Antibody variants against a fimbrial protein

The starting design was an antibody Fv that sat across the strands and an adjoining loop of a fimbrial protein from Enterobacterales. All structures and outcomes here were computed, with each effect judged from a predicted interface and none measured.

The target: MSTNYVIQPLETVTVWDDAEPIIPTVSKSVIVTNNGETKLEVVNYWAPPSHVFYPDTTYWVEPNDTIIVQAPERSFYYYRVNVTNSDDTKVGAAIVEILD

The starting design: VH: QVQLVQSGAEVKKPGASVKVSCKGSGYTFTTYYMHWVRQAPGQRLEWIGEINPKRGKAKYNQKFKGRVTLTVDISASTAYMELSSLRSEDTAVYYCARGNTLNVGVLAIWGQGTLVTVSS VL: DVVMTQSPLSLPVTPGEPASISCRSSQSLEDEFGPLDLNWYLQKPGQSPQLLIYGASNRASGVPDRFSGSGSGTDFTLKISRVEAEDVGVYYCMQSFDGLGTFGQGTKVEIK

Structure prediction before any mutation:
Amino acid sequence: MSTNYVIQPLETVTVWDDAEPIIPTVSKSVIVTNNGETKLEVVNYWAPPSHVFYPDTTYWVEPNDTIIVQAPERSFYYYRVNVTNSDDTKVGAAIVEILD
Amino acid sequence: QVQLVQSGAEVKKPGASVKVSCKGSGYTFTTYYMHWVRQAPGQRLEWIGEINPKRGKAKYNQKFKGRVTLTVDISASTAYMELSSLRSEDTAVYYCARGNTLNVGVLAIWGQGTLVTVSS
Amino acid sequence: DVVMTQSPLSLPVTPGEPASISCRSSQSLEDEFGPLDLNWYLQKPGQSPQLLIYGASNRASGVPDRFSGSGSGTDFTLKISRVEAEDVGVYYCMQSFDGLGTFGQGTKVEIK
Repeated sequence: MSTNYVIQPLETVTVWDDAEPIIPTVSKSVIVTNNGETKLEVVNYWAPPSHVFYPDTTYWVEPNDTIIVQAPERSFYYYRVNVTNSDDTKVGAAIVEILD
Repeated sequence: QVQLVQSGAEVKKPGASVKVSCKGSGYTFTTYYMHWVRQAPGQRLEWIGEINPKRGKAKYNQKFKGRVTLTVDISASTAYMELSSLRSEDTAVYYCARGNTLNVGVLAIWGQGTLVTVSS
Repeated sequence: DVVMTQSPLSLPVTPGEPASISCRSSQSLEDEFGPLDLNWYLQKPGQSPQLLIYGASNRASGVPDRFSGSGSGTDFTLKISRVEAEDVGVYYCMQSFDGLGTFGQGTKVEIK
């Protein structure tokens, strides 16, 4: 199912947050659709047990575009997908679906 | 502006429980881990635990496991720490602190502290 | 469990002079991926702690450039290039490398 996000200017929201601190797992892919009028930055991250996130891939999503953030095939203790509204004045929007 | 506001001072007897609240404002509550730290008089800072408010999942310092429970109320943007079976050595100032999105263990924003006094 | 040891525990200073605080961990806080998980906090008298340095060497927002952090492995240092009267308080190092938090004993900095 999909989730709608309203993202304030320069705001970052976590749209997927997978935490398996005892046994690392392979995470899920995420579809991000930019249904707003601002450019969105989408970054997936992974973290070791220290819980410090390292970027994997950065995506730029223009209005009306859709991207798939493929989960890496490696296992991680922590995995995140963040969406940032890069516009400093206009409100952004995204539709996000987590793939099983 | 980002702010953490804690509930007021508490006086408790040994064996009682206490629940301290921490209301976050000025940020998206579910994006940041909330940590709890205490400081007994004249003592070092001591990490109690953390909670992921998006998942409601907590992790605890083993010293406190079994006596402490961390919870959140997302709709109120409020985190709670409950400590049970209080002893006199639990007299301390209890702080909430917000982590960073990417360095979860970095305690960048702190509440004002809540004094809990345990005396007979 | 990771043990954090600070020295000195008490540091009387003269305003305008440099100061240095050491923090040692019982195990390495460094991995192959990057930033050291060692942070420094200052607790001024009667106040909540405040973040000074994160990732061993990065100054937090609003922290004056007279504060610097360095170190790797098990040995870390906080330096104040020119101590000011407002710098008094207790300085704590903290690790979270193992996903748990551990503070050092604290170093009390005071004007002599």

With each chain numbered sequentially, heavy CDR-H3 lay against target Tyr45, His51 and Phe53, and CDR-H2 met target Asp17. The light chain touched target Trp46, Ser50 and Tyr54. Each mutant was made from the best design so far, the incumbent.

Heavy p.Leu102Glu replaced a leucine that rested against target Tyr45 and Phe53 and shared a backbone hydrogen bond with the latter. Benchmarked against the incumbent, it ranked lower for predicted binding and was dropped. Its pose was uncertain, but burying a charge against aromatic rings was probably costly.

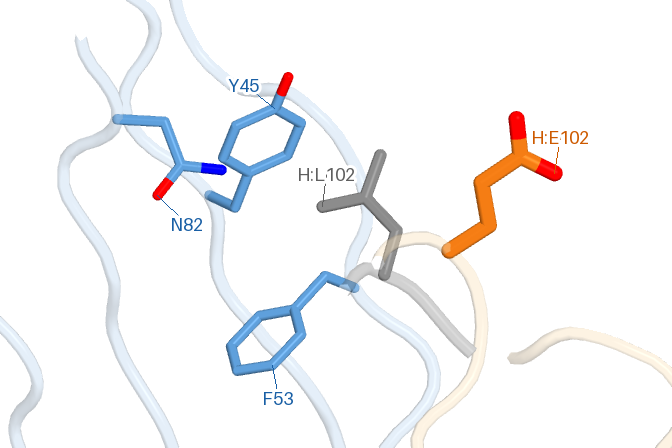
Heavy p.Leu102Glu is overlaid on the earlier pose, with the old side chain gray, the new orange, and target Tyr45, Phe53 and Asn82 blue. The close-ups each come from a single predicted structure, whose polar contacts are dashed; the description keeps to bonds found in a majority of the models.

Heavy p.Thr101Leu changed a residue whose backbone hydrogen-bonded to target Arg80. It won on predicted affinity and became the incumbent. The bond persisted and no contact appeared, so the contacts left the gain unexplained.

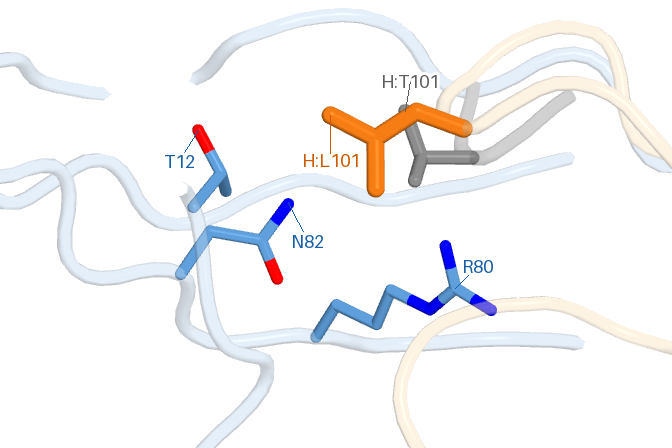
Heavy p.Thr101Leu is shown with target Thr12, Arg80 and Asn82.

Light p.Pro35Gly removed a CDR-L1 ring lying against target Val52 and Tyr54. Interaction was predicted to be favoured, and the mutation was kept. The glycine backbone hydrogen-bonded to target Tyr54, while light Asp31 gained contacts with target Pro48 and Ser50. Added flexibility may have let the loop settle closer.

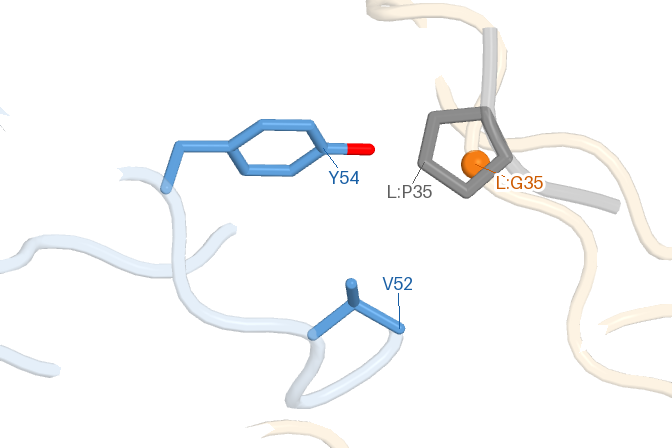
Light p.Pro35Gly is shown with target Val52 and Tyr54.

Light p.Phe33Tyr added a hydroxyl to a ring nestled among target Trp46, Pro48 and Tyr54. Predicted binding got neither stronger nor weaker, so phenylalanine stayed. Tyrosine touched the same residues, suggesting that the shared ring did the work.

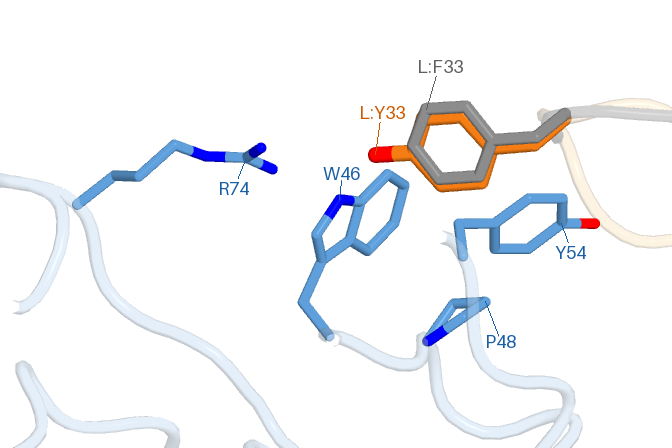
Light p.Phe33Tyr is shown with target Trp46, Pro48 and Tyr54.

Light p.Phe97Val shrank a CDR-L3 side chain touching target Pro49 and Ser50. It ranked about equally for predicted binding and was not kept. Valine made a backbone hydrogen bond with target Ser50, and gains elsewhere, including a salt bridge from light Glu32 to target Arg74, may have offset other lost contacts.

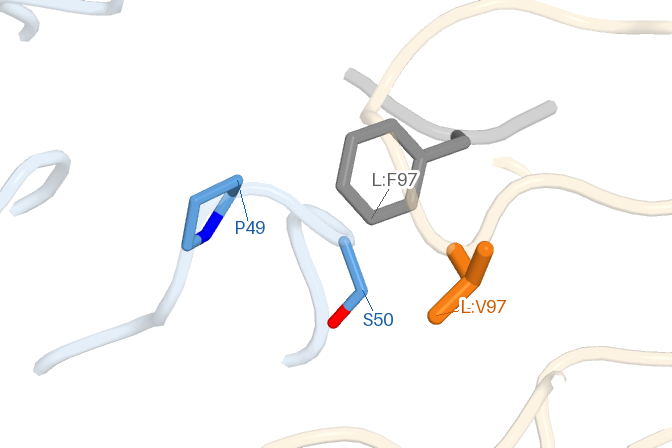
Light p.Phe97Val is shown with target Pro49 and Ser50.

Heavy p.Leu102Thr returned to the leucine against target Tyr45 and Phe53. It lost to the incumbent on modelled affinity. Threonine kept those contacts, but heavy Val104 lost its backbone bond with target His51. Like glutamate, threonine probably suited this aromatic patch less well than a fully nonpolar side chain.

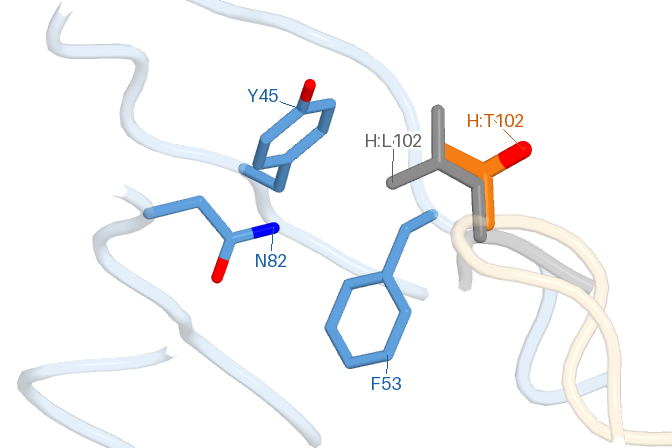
Heavy p.Leu102Thr is shown with target Tyr45 and Phe53.

Heavy p.Arg55Asn shortened a CDR-H2 residue that leaned on target Asp17 and hydrogen-bonded to its backbone. Interaction was predicted to be disfavoured, and arginine stayed. Asparagine only grazed that aspartate, perhaps lacking the reach and charge for this acidic stretch.

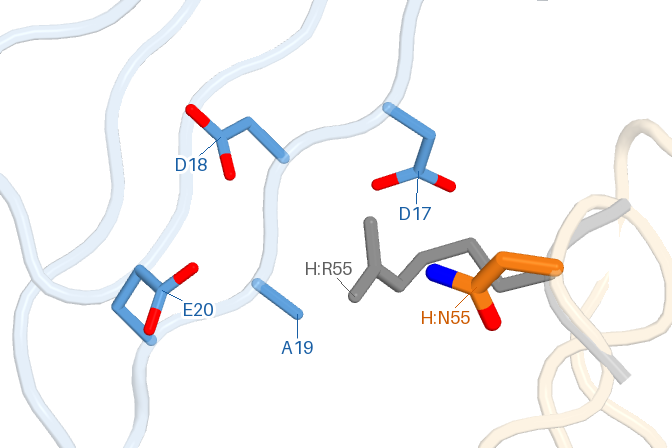
Heavy p.Arg55Asn is shown with target Asp17, Asp18 and Glu20.

Heavy p.Arg55Tyr put a ring in place of the same arginine at target Asp17. Expected binding got weaker, and the incumbent stood. Tyrosine preserved the arginine's contacts, but heavy Lys54 lost its packing against target Thr14 and Val15. Both replacements removed a positive charge, which plausibly mattered near target Asp18 and Glu20.

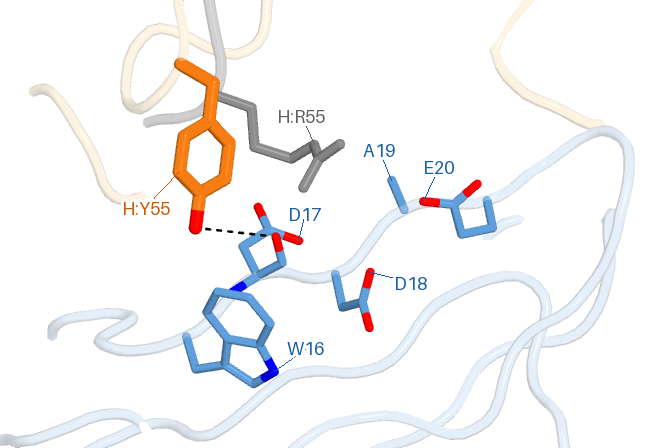
Heavy p.Arg55Tyr is shown with target Trp16, Asp17 and Asp18.

Heavy p.Lys54Met replaced a lysine that lay along target Thr14 and Val15 and hydrogen-bonded to target Tyr5 and the Thr14 backbone. It ranked higher for predicted binding and was carried forward. Methionine gave up the hydrogen bonds but extended the packing to target Trp16. This site apparently valued a long nonpolar chain above a charged tip, which is costly to strip of water.

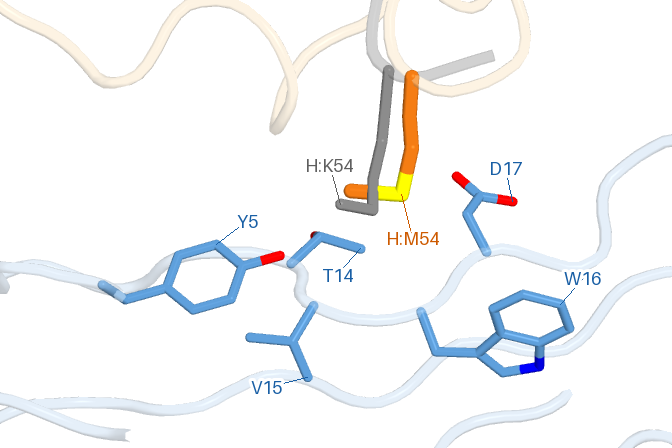
Heavy p.Lys54Met is shown with target Tyr5, Thr14, Val15 and Trp16.

Heavy p.Lys57His changed a lysine that just brushed target Glu20. It roughly tied on predicted affinity and was set aside. Histidine made similarly faint contact with target Ala19, suggesting that neither side chain contributed much.

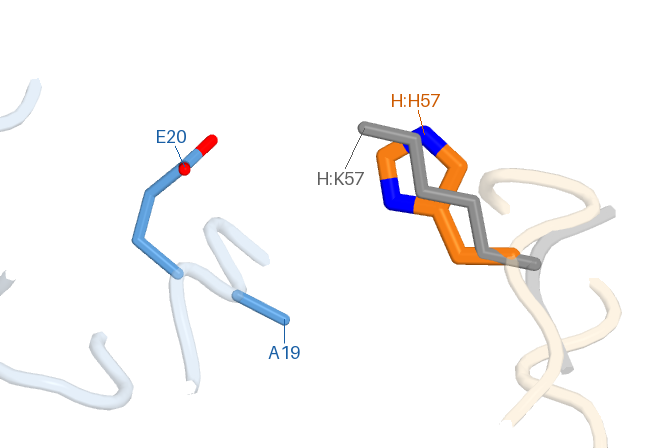
Heavy p.Lys57His is shown with target Ala19 and Glu20.

Light p.Phe97Tyr added a hydroxyl to the ring against target Ser50. Modelled interaction was essentially unaffected, and phenylalanine remained. Tyrosine made the same contact, its hydroxyl apparently finding no useful partner.

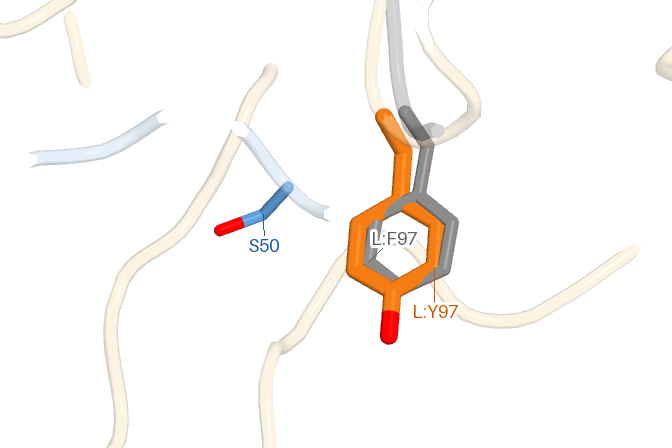
Light p.Phe97Tyr is shown with target Ser50.

Heavy p.Met54Ser cut back the methionine spanning target Thr14, Val15 and Trp16. The predicted effect was weaker binding, so methionine stayed. Serine hydrogen-bonded to target Asp17 but lost the packing, again suggesting that nonpolar coverage counted for more here.

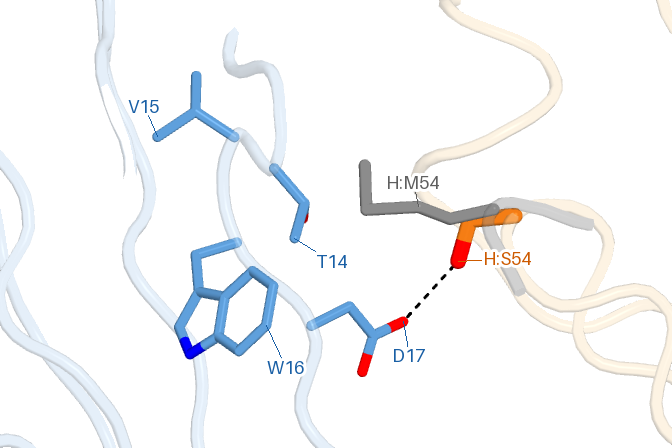
Heavy p.Met54Ser is shown with target Thr14 through Asp17.

Heavy p.Val104Ser replaced a valine that pressed against target His51 and Phe53 and shared a backbone bond with the histidine. It ranked far lower than the incumbent for predicted binding and was dropped. Serine held on to target His51 but lost Phe53, and light-chain contacts with target Pro49 and Ser50 also disappeared. Valine's methyl groups may have both covered the aromatic ring and steadied the neighbouring interface.

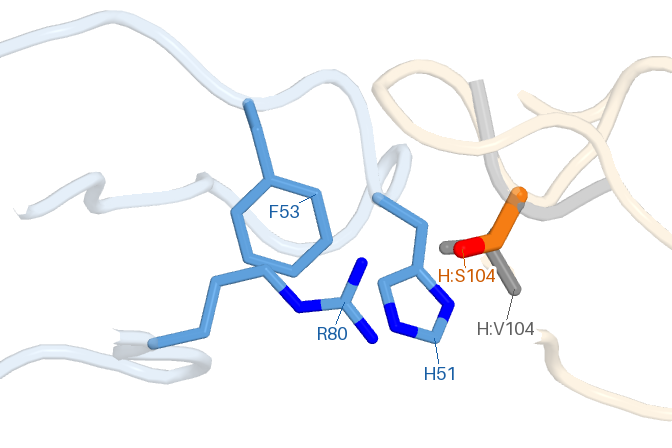
Heavy p.Val104Ser is shown with target His51 and Phe53.

Heavy p.Asn103Thr altered a residue only lightly touching target His51 and Val52. It lost on computed affinity, and asparagine stayed. Threonine settled against target Val52, but light-chain hydrogen bonds to target Pro49, Ser50 and Tyr54 vanished. Its branching may have disturbed how the loops fitted together.

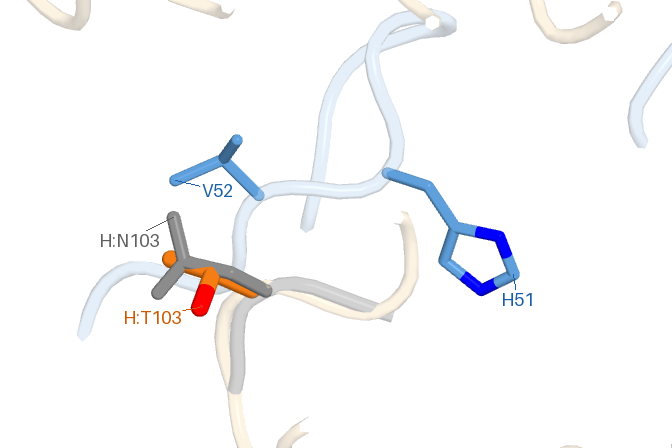
Heavy p.Asn103Thr is shown with target His51 and Val52.

Light p.Asp98Trp enlarged a residue bonded backbone to backbone with target Pro49. Interaction was predicted to be largely unaffected, and the incumbent stood. Tryptophan kept the bond and rested on the proline, apparently adding contact without net benefit.

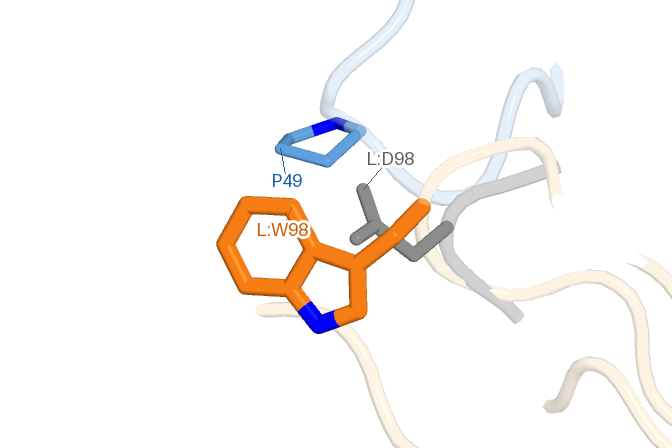
Light p.Asp98Trp is shown with target Pro49.

Light p.Phe97Gln exchanged the ring at target Ser50 for an amide. Expected binding stayed about the same, and the mutation was not kept. Glutamine merely skimmed target Pro49. With valine and tyrosine also tolerated, the side chain here seemed to matter little.

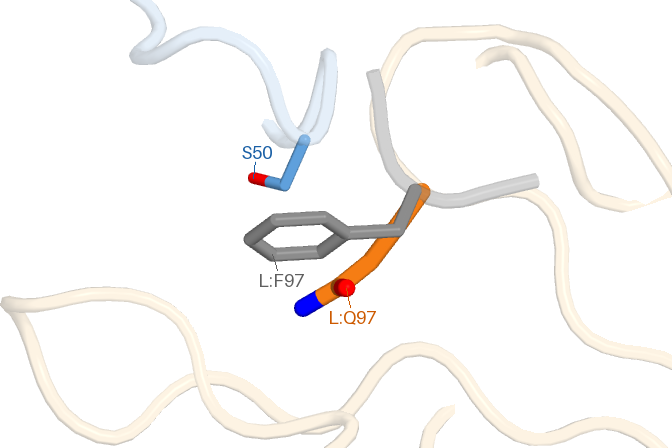
Light p.Phe97Gln is shown with target Ser50.

Light p.Asp37Ser removed a charge from a residue in marginal contact with target Ser50. It ranked higher for predicted binding and became the incumbent. Serine only grazed target Ser50 and Val52, but light Phe97 and Gly99 gained backbone bonds with target Ser50 and Pro49, respectively, while light Gly35 and Asp98 lost theirs to the target. The benefit was probably indirect, and these exchanges did not clearly explain it.

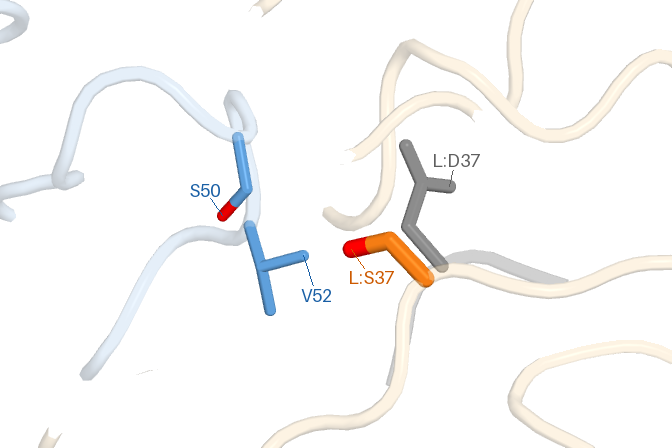
Light p.Asp37Ser is shown with target Ser50 and Val52.

The best design overall carried heavy p.Lys54Met + p.Thr101Leu and light p.Pro35Gly + p.Asp37Ser. It ranked far above the start for predicted binding, and its interface was modelled with confidence.

Its sequence: VH: QVQLVQSGAEVKKPGASVKVSCKGSGYTFTTYYMHWVRQAPGQRLEWIGEINPMRGKAKYNQKFKGRVTLTVDISASTAYMELSSLRSEDTAVYYCARGNLLNVGVLAIWGQGTLVTVSS VL: DVVMTQSPLSLPVTPGEPASISCRSSQSLEDEFGGLSLNWYLQKPGQSPQLLIYGASNRASGVPDRFSGSGSGTDFTLKISRVEAEDVGVYYCMQSFDGLGTFGQGTKVEIK

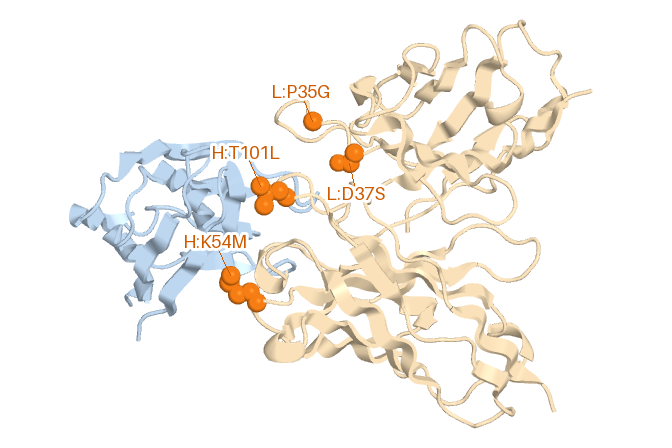
The whole final complex is shown with the target pale blue, the binder pale orange and the side chains changed from the start as orange spheres.

So what did this target want? The predictions favoured a nonpolar CDR-H3, with heavy Leu102 against target Tyr45 and Phe53 and heavy Val104 against target His51 and Phe53, each secured by a backbone hydrogen bond. They also preferred heavy Leu101, which touched target Thr12 in the best design. In CDR-H2, they favoured long, nonpolar heavy Met54 along target Thr14 to Asp17, and positive heavy Arg55, which ended in a salt bridge with target Asp18.

In the light chain, they favoured small, uncharged residues at positions 35 and 37, accepted either ring tried at 33, and tolerated variety at 97 and 98. They argued against polar replacements at heavy 54, 102 and especially 104, against giving up heavy Arg55, and against threonine in place of heavy Asn103.